A binder for this site on a LytTR family transcriptional regulator faces a mixed surface: aromatic rings that need shelter from water lie beside charged and polar groups that are costly to bury without a partner.

The target sequence: MVQLVCSQAVAERLRRELAAVQIAVDDDGWALVERGFDVPAGRPAVVFDPLDHVEVVRMLTTGLRGGTTGPPRMLTGQSGTSFTVIAPREVRYFEAAADGIVACTATGRYRVRETLAHYESAWAGLGFLRVNKSQLANLLHVIEIVPWFNSRYVLRLTGGAELEVSKTYAKRLRSALKM

The starting design, a 75-residue helical minibinder: SERAREIIEMLLNYNGRFKTKEELEEYLTKAEIEDGSDLSYELENAPEGEKDEIRREIEETVEMMRELIAELRRR

Target strands present the aromatic W148 and F149 and the charged R152, R156, E162 and E164. N150 lies in a loop, and K167, T168 and K171 are helical. All residues cited above 100 are the target's, and the rest are the binder's. Every structure and binding effect here is computed, and none is measured. Each step modifies the current lead, initially the starting design.

Problem 1. In helix 2, L28 rests against F149 and L39 against K167, while D35 hydrogen-bonds to N150, forms a salt bridge with R152 and touches K167. Would L28I, D35K and L39Y together give a better predicted binder?

Solution. No, a far worse one, with no reliable modelled complex. A lysine facing R152 and K167 plausibly turns attraction into repulsion, although the other substitutions may share the blame.

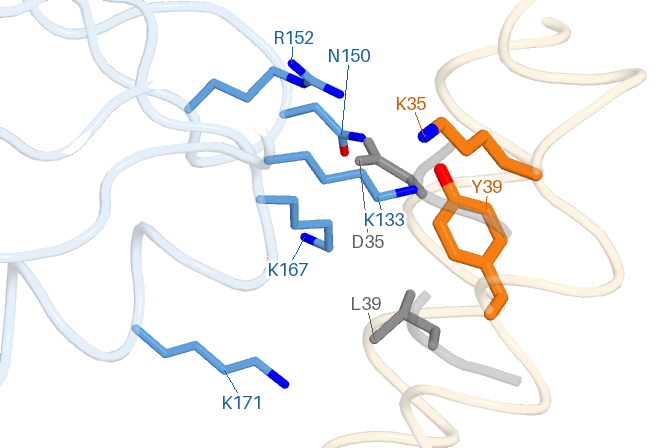
D35K and L39Y, overlaid on the earlier pose near target N150, R152 and K167, with old side chains gray, new ones orange and target residues blue. Here and below, any dashes link polar atoms that lie close in one sampled model; the description keeps to bonds found in a majority of the models.

Problem 2. T61, in helix 3, lies against K167. Would you expect T61Q to loosen the binder's hold?

Solution. No, the predicted hold is about the same, and the lead keeps threonine. Glutamine only grazes N150 and K167, so its extra reach seems to add nothing useful.

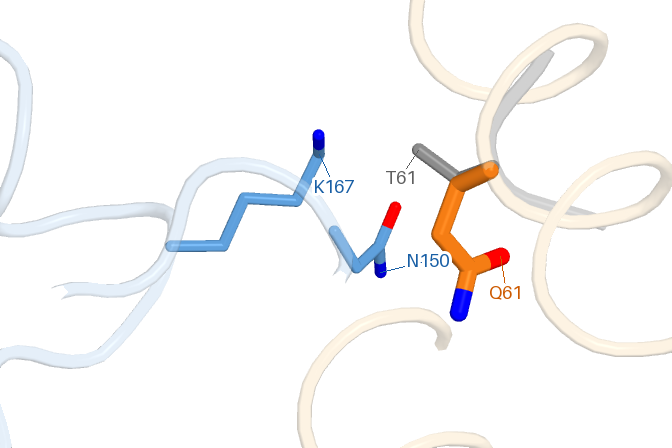
T61Q beside target N150 and K167.

Problem 3. R3, in helix 1, has no lasting target contact, and M64, in helix 3, just brushes N150. Do R3K and M64E reduce the predicted affinity?

Solution. No, they raise it, and both enter the lead. K3 stays clear of the target, while E64 settles against N150. A polar side chain may suit this polar loop better than methionine, though neither substitution is tested alone.

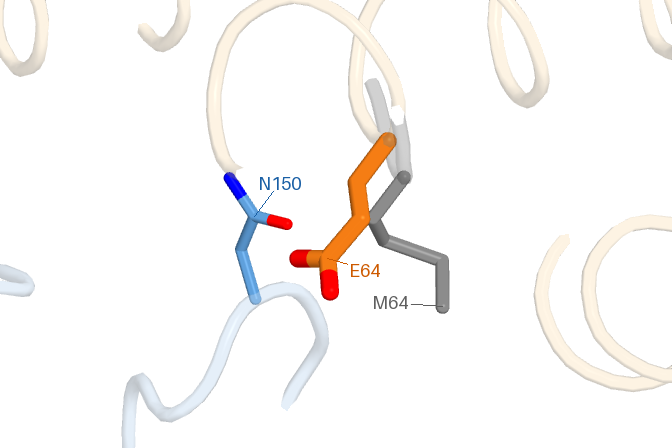
M64E beside target N150.

Problem 4. E57, in helix 3, leans on K167 and pairs with the charge of K171. Does E57Y leave the target bound more firmly in the model?

Solution. No, less firmly, so E57 stays. Tyrosine still touches K167 but cannot form the salt bridge. The E42–K171 and E34–R152 bridges also disappear, as does the L39–K167 contact. Charge pairing probably matters more here than added surface.

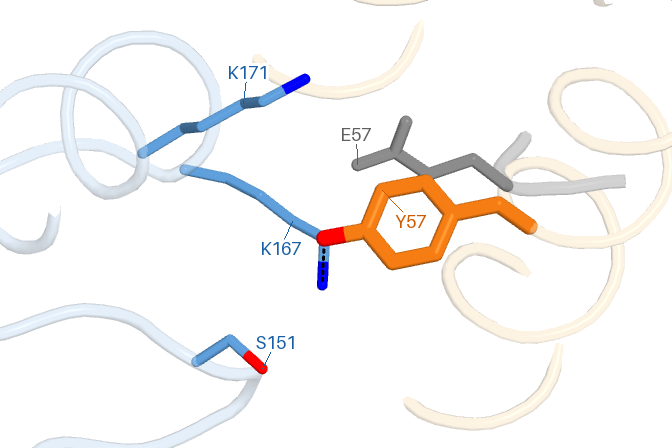
E57Y near target K167 and K171.

Problem 5. The loop residue Y14 lies against W148 and hydrogen-bonds to E162. D35 and E57 both touch K167 and pair with R152 and K171, respectively. Suppose Y14L, D35Y and E57Y were introduced. What would happen to predicted binding?

Solution. It would weaken greatly, and the lead stands. No trustworthy pose emerges. E57Y is already unfavorable alone, and losing the Y14 hydroxyl and the D35 charge probably compounds the damage.

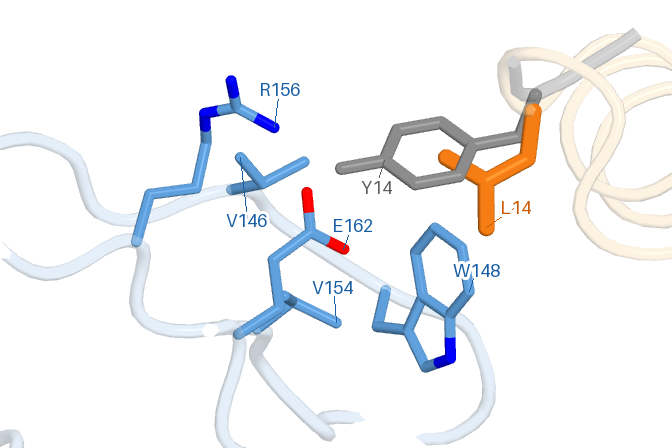
Y14L, overlaid on the earlier pose near target W148, R156 and E162.

Problem 6. E42, in helix 2, forms a salt bridge with K171. Would E42P make a better predicted binder?

Solution. No, a much worse one, which the model cannot place with confidence, so E42 remains. Proline removes the charge and lacks the backbone NH that a helix uses for hydrogen bonding. Either could explain the loss.

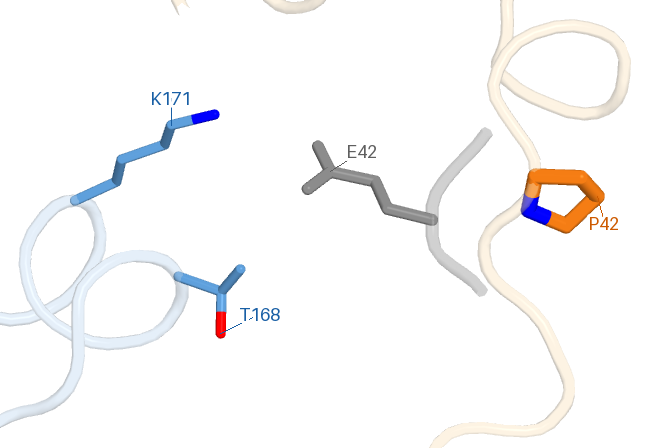
E42P, overlaid on the earlier pose near target T168 and K171.

Problem 7. Y27, in helix 2, hydrogen-bonds to W148 and E164 and lies against F149 and E164. In helix 3, L68 touches F149, and E57 meets K167 and K171. Would you expect Y27V, E57Q and L68I to loosen the hold?

Solution. Yes, the predicted hold loosens sharply, and the set is dropped. No dependable pose is found. Valine lacks tyrosine's reach and hydroxyl, glutamine is uncharged, and isoleucine branches differently from leucine, so there are several possible causes.

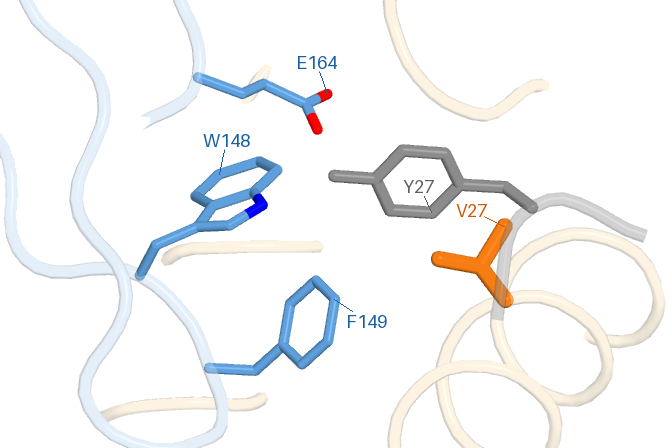
Y27V near target W148, F149 and E164.

Problem 8. T61 still lies against K167. Does T61S reduce the predicted affinity?

Solution. No, it raises it, and serine joins the lead. S61 retains the K167 contact and adds a hydrogen bond to N150, although E57 no longer leans on K167. Shedding the methyl group may let the hydroxyl turn toward N150, forming a bond that neither threonine nor the longer glutamine makes.

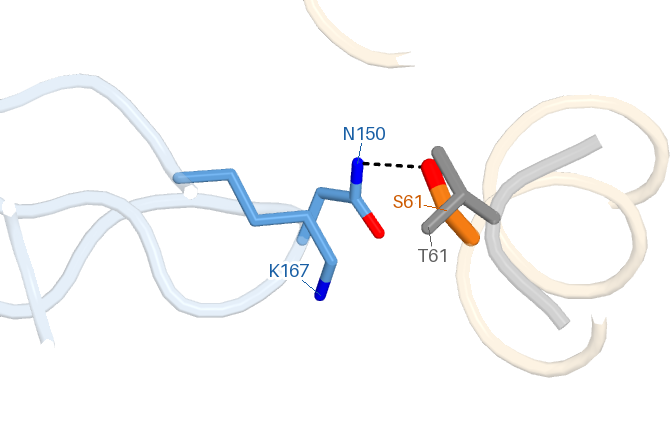
T61S beside target N150 and K167.

Problem 9. A31, in helix 2, sits against F149. Does A31G leave the target bound more firmly in the model?

Solution. No, far less firmly, so alanine stays. Glycine loses F149 and only skims R152, while the Y14–E162 packing and E34–R152 bridge also go. The methyl group probably fills a snug space beside the ring, and glycine may also destabilize the helix.

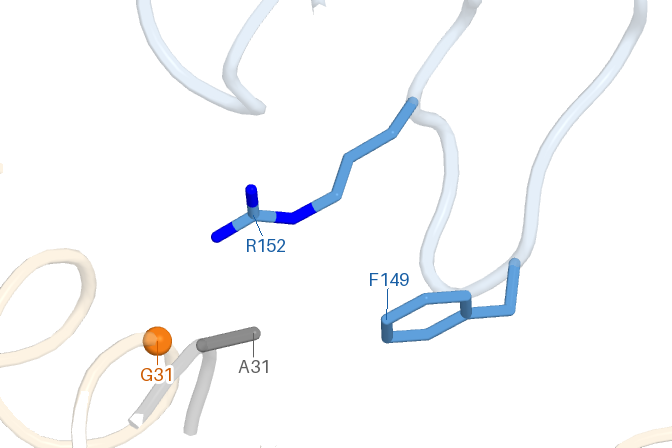
A31G near target F149 and R152.

Problem 10. M10, in helix 1, rests on W148, and E57 pairs with K171. E64 touches N150 and, in this lead, hydrogen-bonds to its backbone. Suppose M10I, E57R and E64Q were introduced. How would predicted binding respond?

Solution. It would fall steeply, and none is kept. I10 and R57 make no lasting contact, and Q64 touches N150 without the hydrogen bond. The E42–K171 bridge and the contact of L39 with T168 vanish too. Charge reversal beside the target's lysines is a likely contributor.

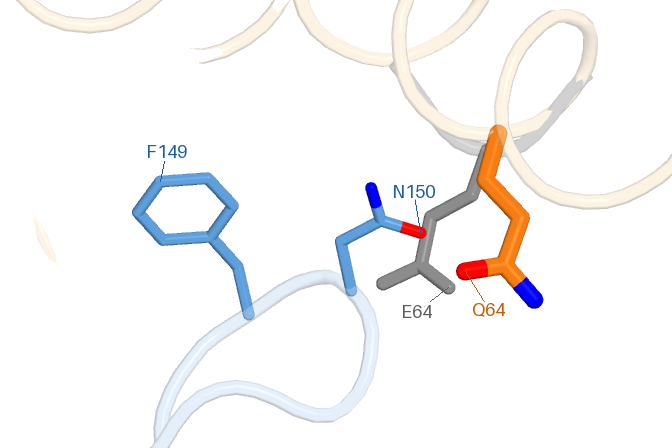
E64Q near target F149 and N150.

Problem 11. L39 lies across K167 and T168, while S61 bonds to N150 and touches K167. Would L39T with S61P give a better predicted binder?

Solution. No, a far worse one, leaving the lead unchanged. T39 falls out of contact, and P61 touches K167 but has no hydroxyl for N150. Y14 also loses E162, and A31 loses F149. Proline may distort helix 3, and threonine may be too short to replace leucine.

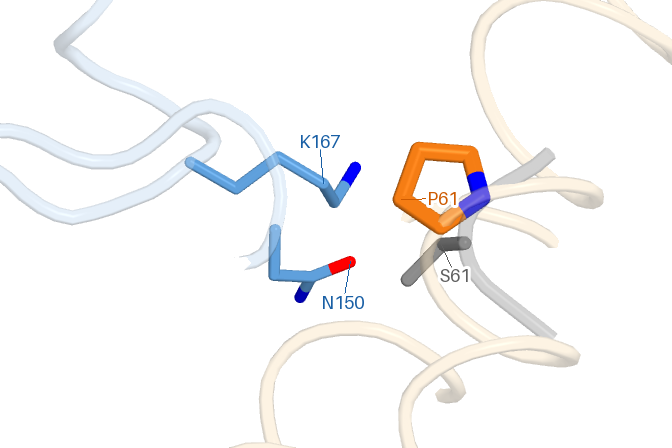
S61P beside target N150 and K167.

Problem 12. M10 rests on W148, and L39 on K167 and T168. Would you expect M10Y and L39F to loosen the hold?

Solution. Yes, the predicted hold is much looser, so both are discarded. Y10 does not engage the target, F39 keeps only K167, and Y14 loses W148 and E162. New contacts appear (N15–W148, S37–K133 and E42–T168), suggesting that the bulkier rings shift the binder into a poorer fit.

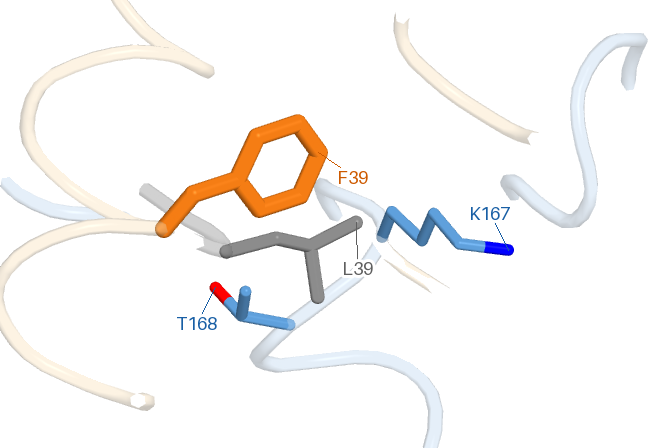
L39F near target K167 and T168.

Problem 13. In helix 2, E34 forms a salt bridge with R152, and S40 has no regular target partner. E57 pairs with K171. Do E34V, S40A and E57D reduce the predicted affinity?

Solution. Yes, greatly, and the lead stands. V34 and A40 make no lasting contact. D57 preserves its bridge, but the E42–K171 bridge and L39–K167 contact are lost. These contacts do not reveal which substitution is responsible.

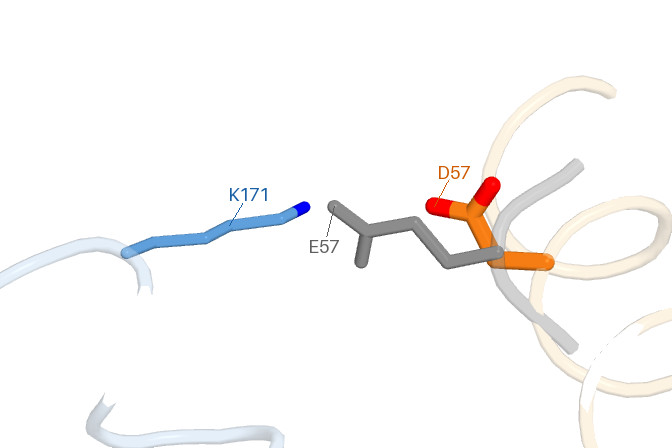
E57D beside target K171.

Problem 14. The loop residue F18 grazes W148. In helix 2, E32 has no regular target contact, and E34 pairs with R152. Do F18W, E32F and E34V leave the target bound more firmly in the model?

Solution. Yes, more firmly, and all three enter the lead. W18 still only grazes W148 and V34 has no partner, but F32 nestles against F149 and N150, and the A31 backbone gains a hydrogen bond to R152. M65 gives up F149 and N150, and S61 gives up its K167 contact. Aromatic packing by F32 is a plausible source of the gain, though it is not isolated. The E34 bridge appears dispensable in this setting.

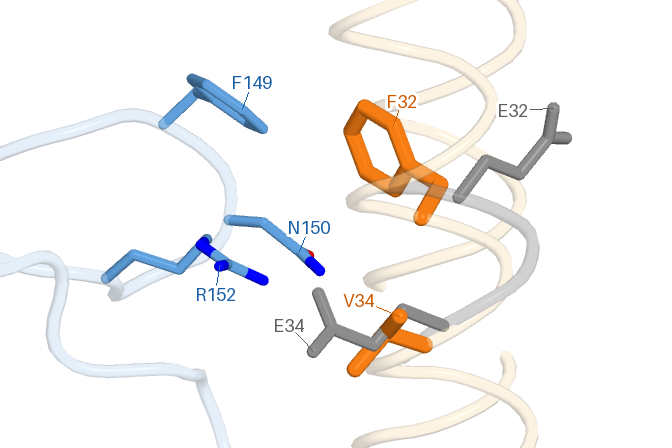
E32F and E34V near target F149, N150 and R152.

Problem 15. I7, in helix 1, just brushes F149. In helix 3, E57 pairs with K171, and V62 has no lasting target contact. Suppose I7T, E57D and V62E were introduced. What would happen to predicted binding?

Solution. It would weaken, so none is kept. T7, D57 and E62 relate to the target much as their predecessors do. However, F32 loses F149 and N150, M65 regains them, and S61 returns to K167. More polar residues at 7 and 62 might disturb the binder's own packing, but the cause is uncertain.

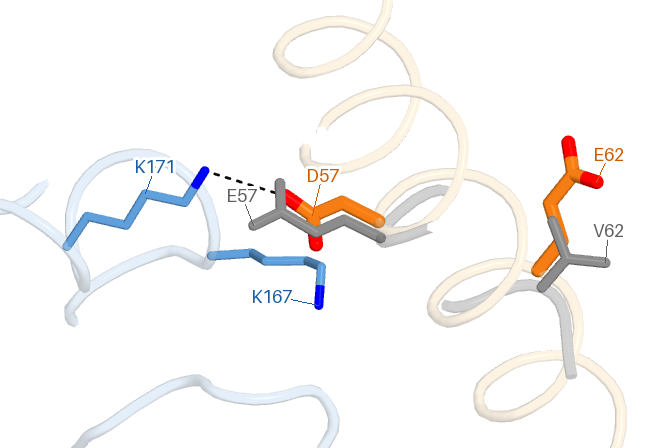
E57D and V62E near target K167 and K171.

The best design overall comes from step 14 and carries R3K, F18W, E32F, E34V, T61S and M64E. It has a confidently modelled interface and is predicted to bind far better than the start.

Its sequence: SEKAREIIEMLLNYNGRWKTKEELEEYLTKAFIVDGSDLSYELENAPEGEKDEIRREIEESVEEMRELIAELRRR

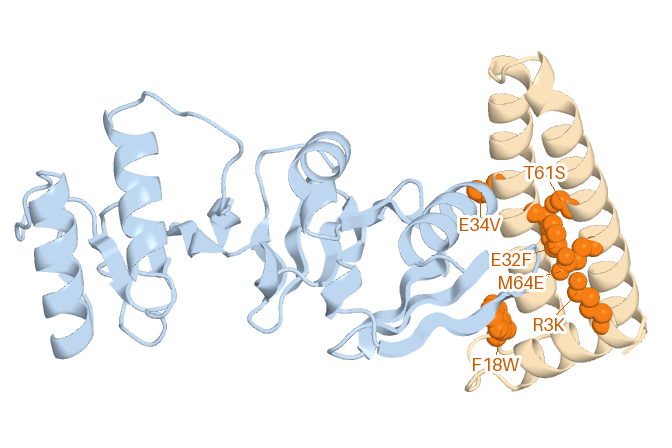
The final complex, with the target pale blue, the binder pale orange and side chains that differ from the start as orange spheres.

The predictions favor close nonpolar cover for target W148 and F149, supplied by binder M10, L11, L28, F32 and L68, with a small alanine at 31. Tyrosines at 14 and 27 combine packing with hydrogen bonds, Y14 to R156 and E162 and Y27 to W148 and E164, while R17 pairs with E164. Around target N150, they favor a small hydroxyl at 61 and, less certainly, glutamate at 64. The target's basic residues are best met by acids, D35 for R152 and E42 and E57 for K171, with leucine at 39 lying across K167 and T168.

The clearest things to avoid are glycine at 31, proline at 42 and tyrosine at 57. Evidence from combined substitutions also argues against positive charge at 35 or 57, aspartate at 57, proline at 61, aromatic rings at 10 or 39, and smaller aliphatic replacements for either interface tyrosine.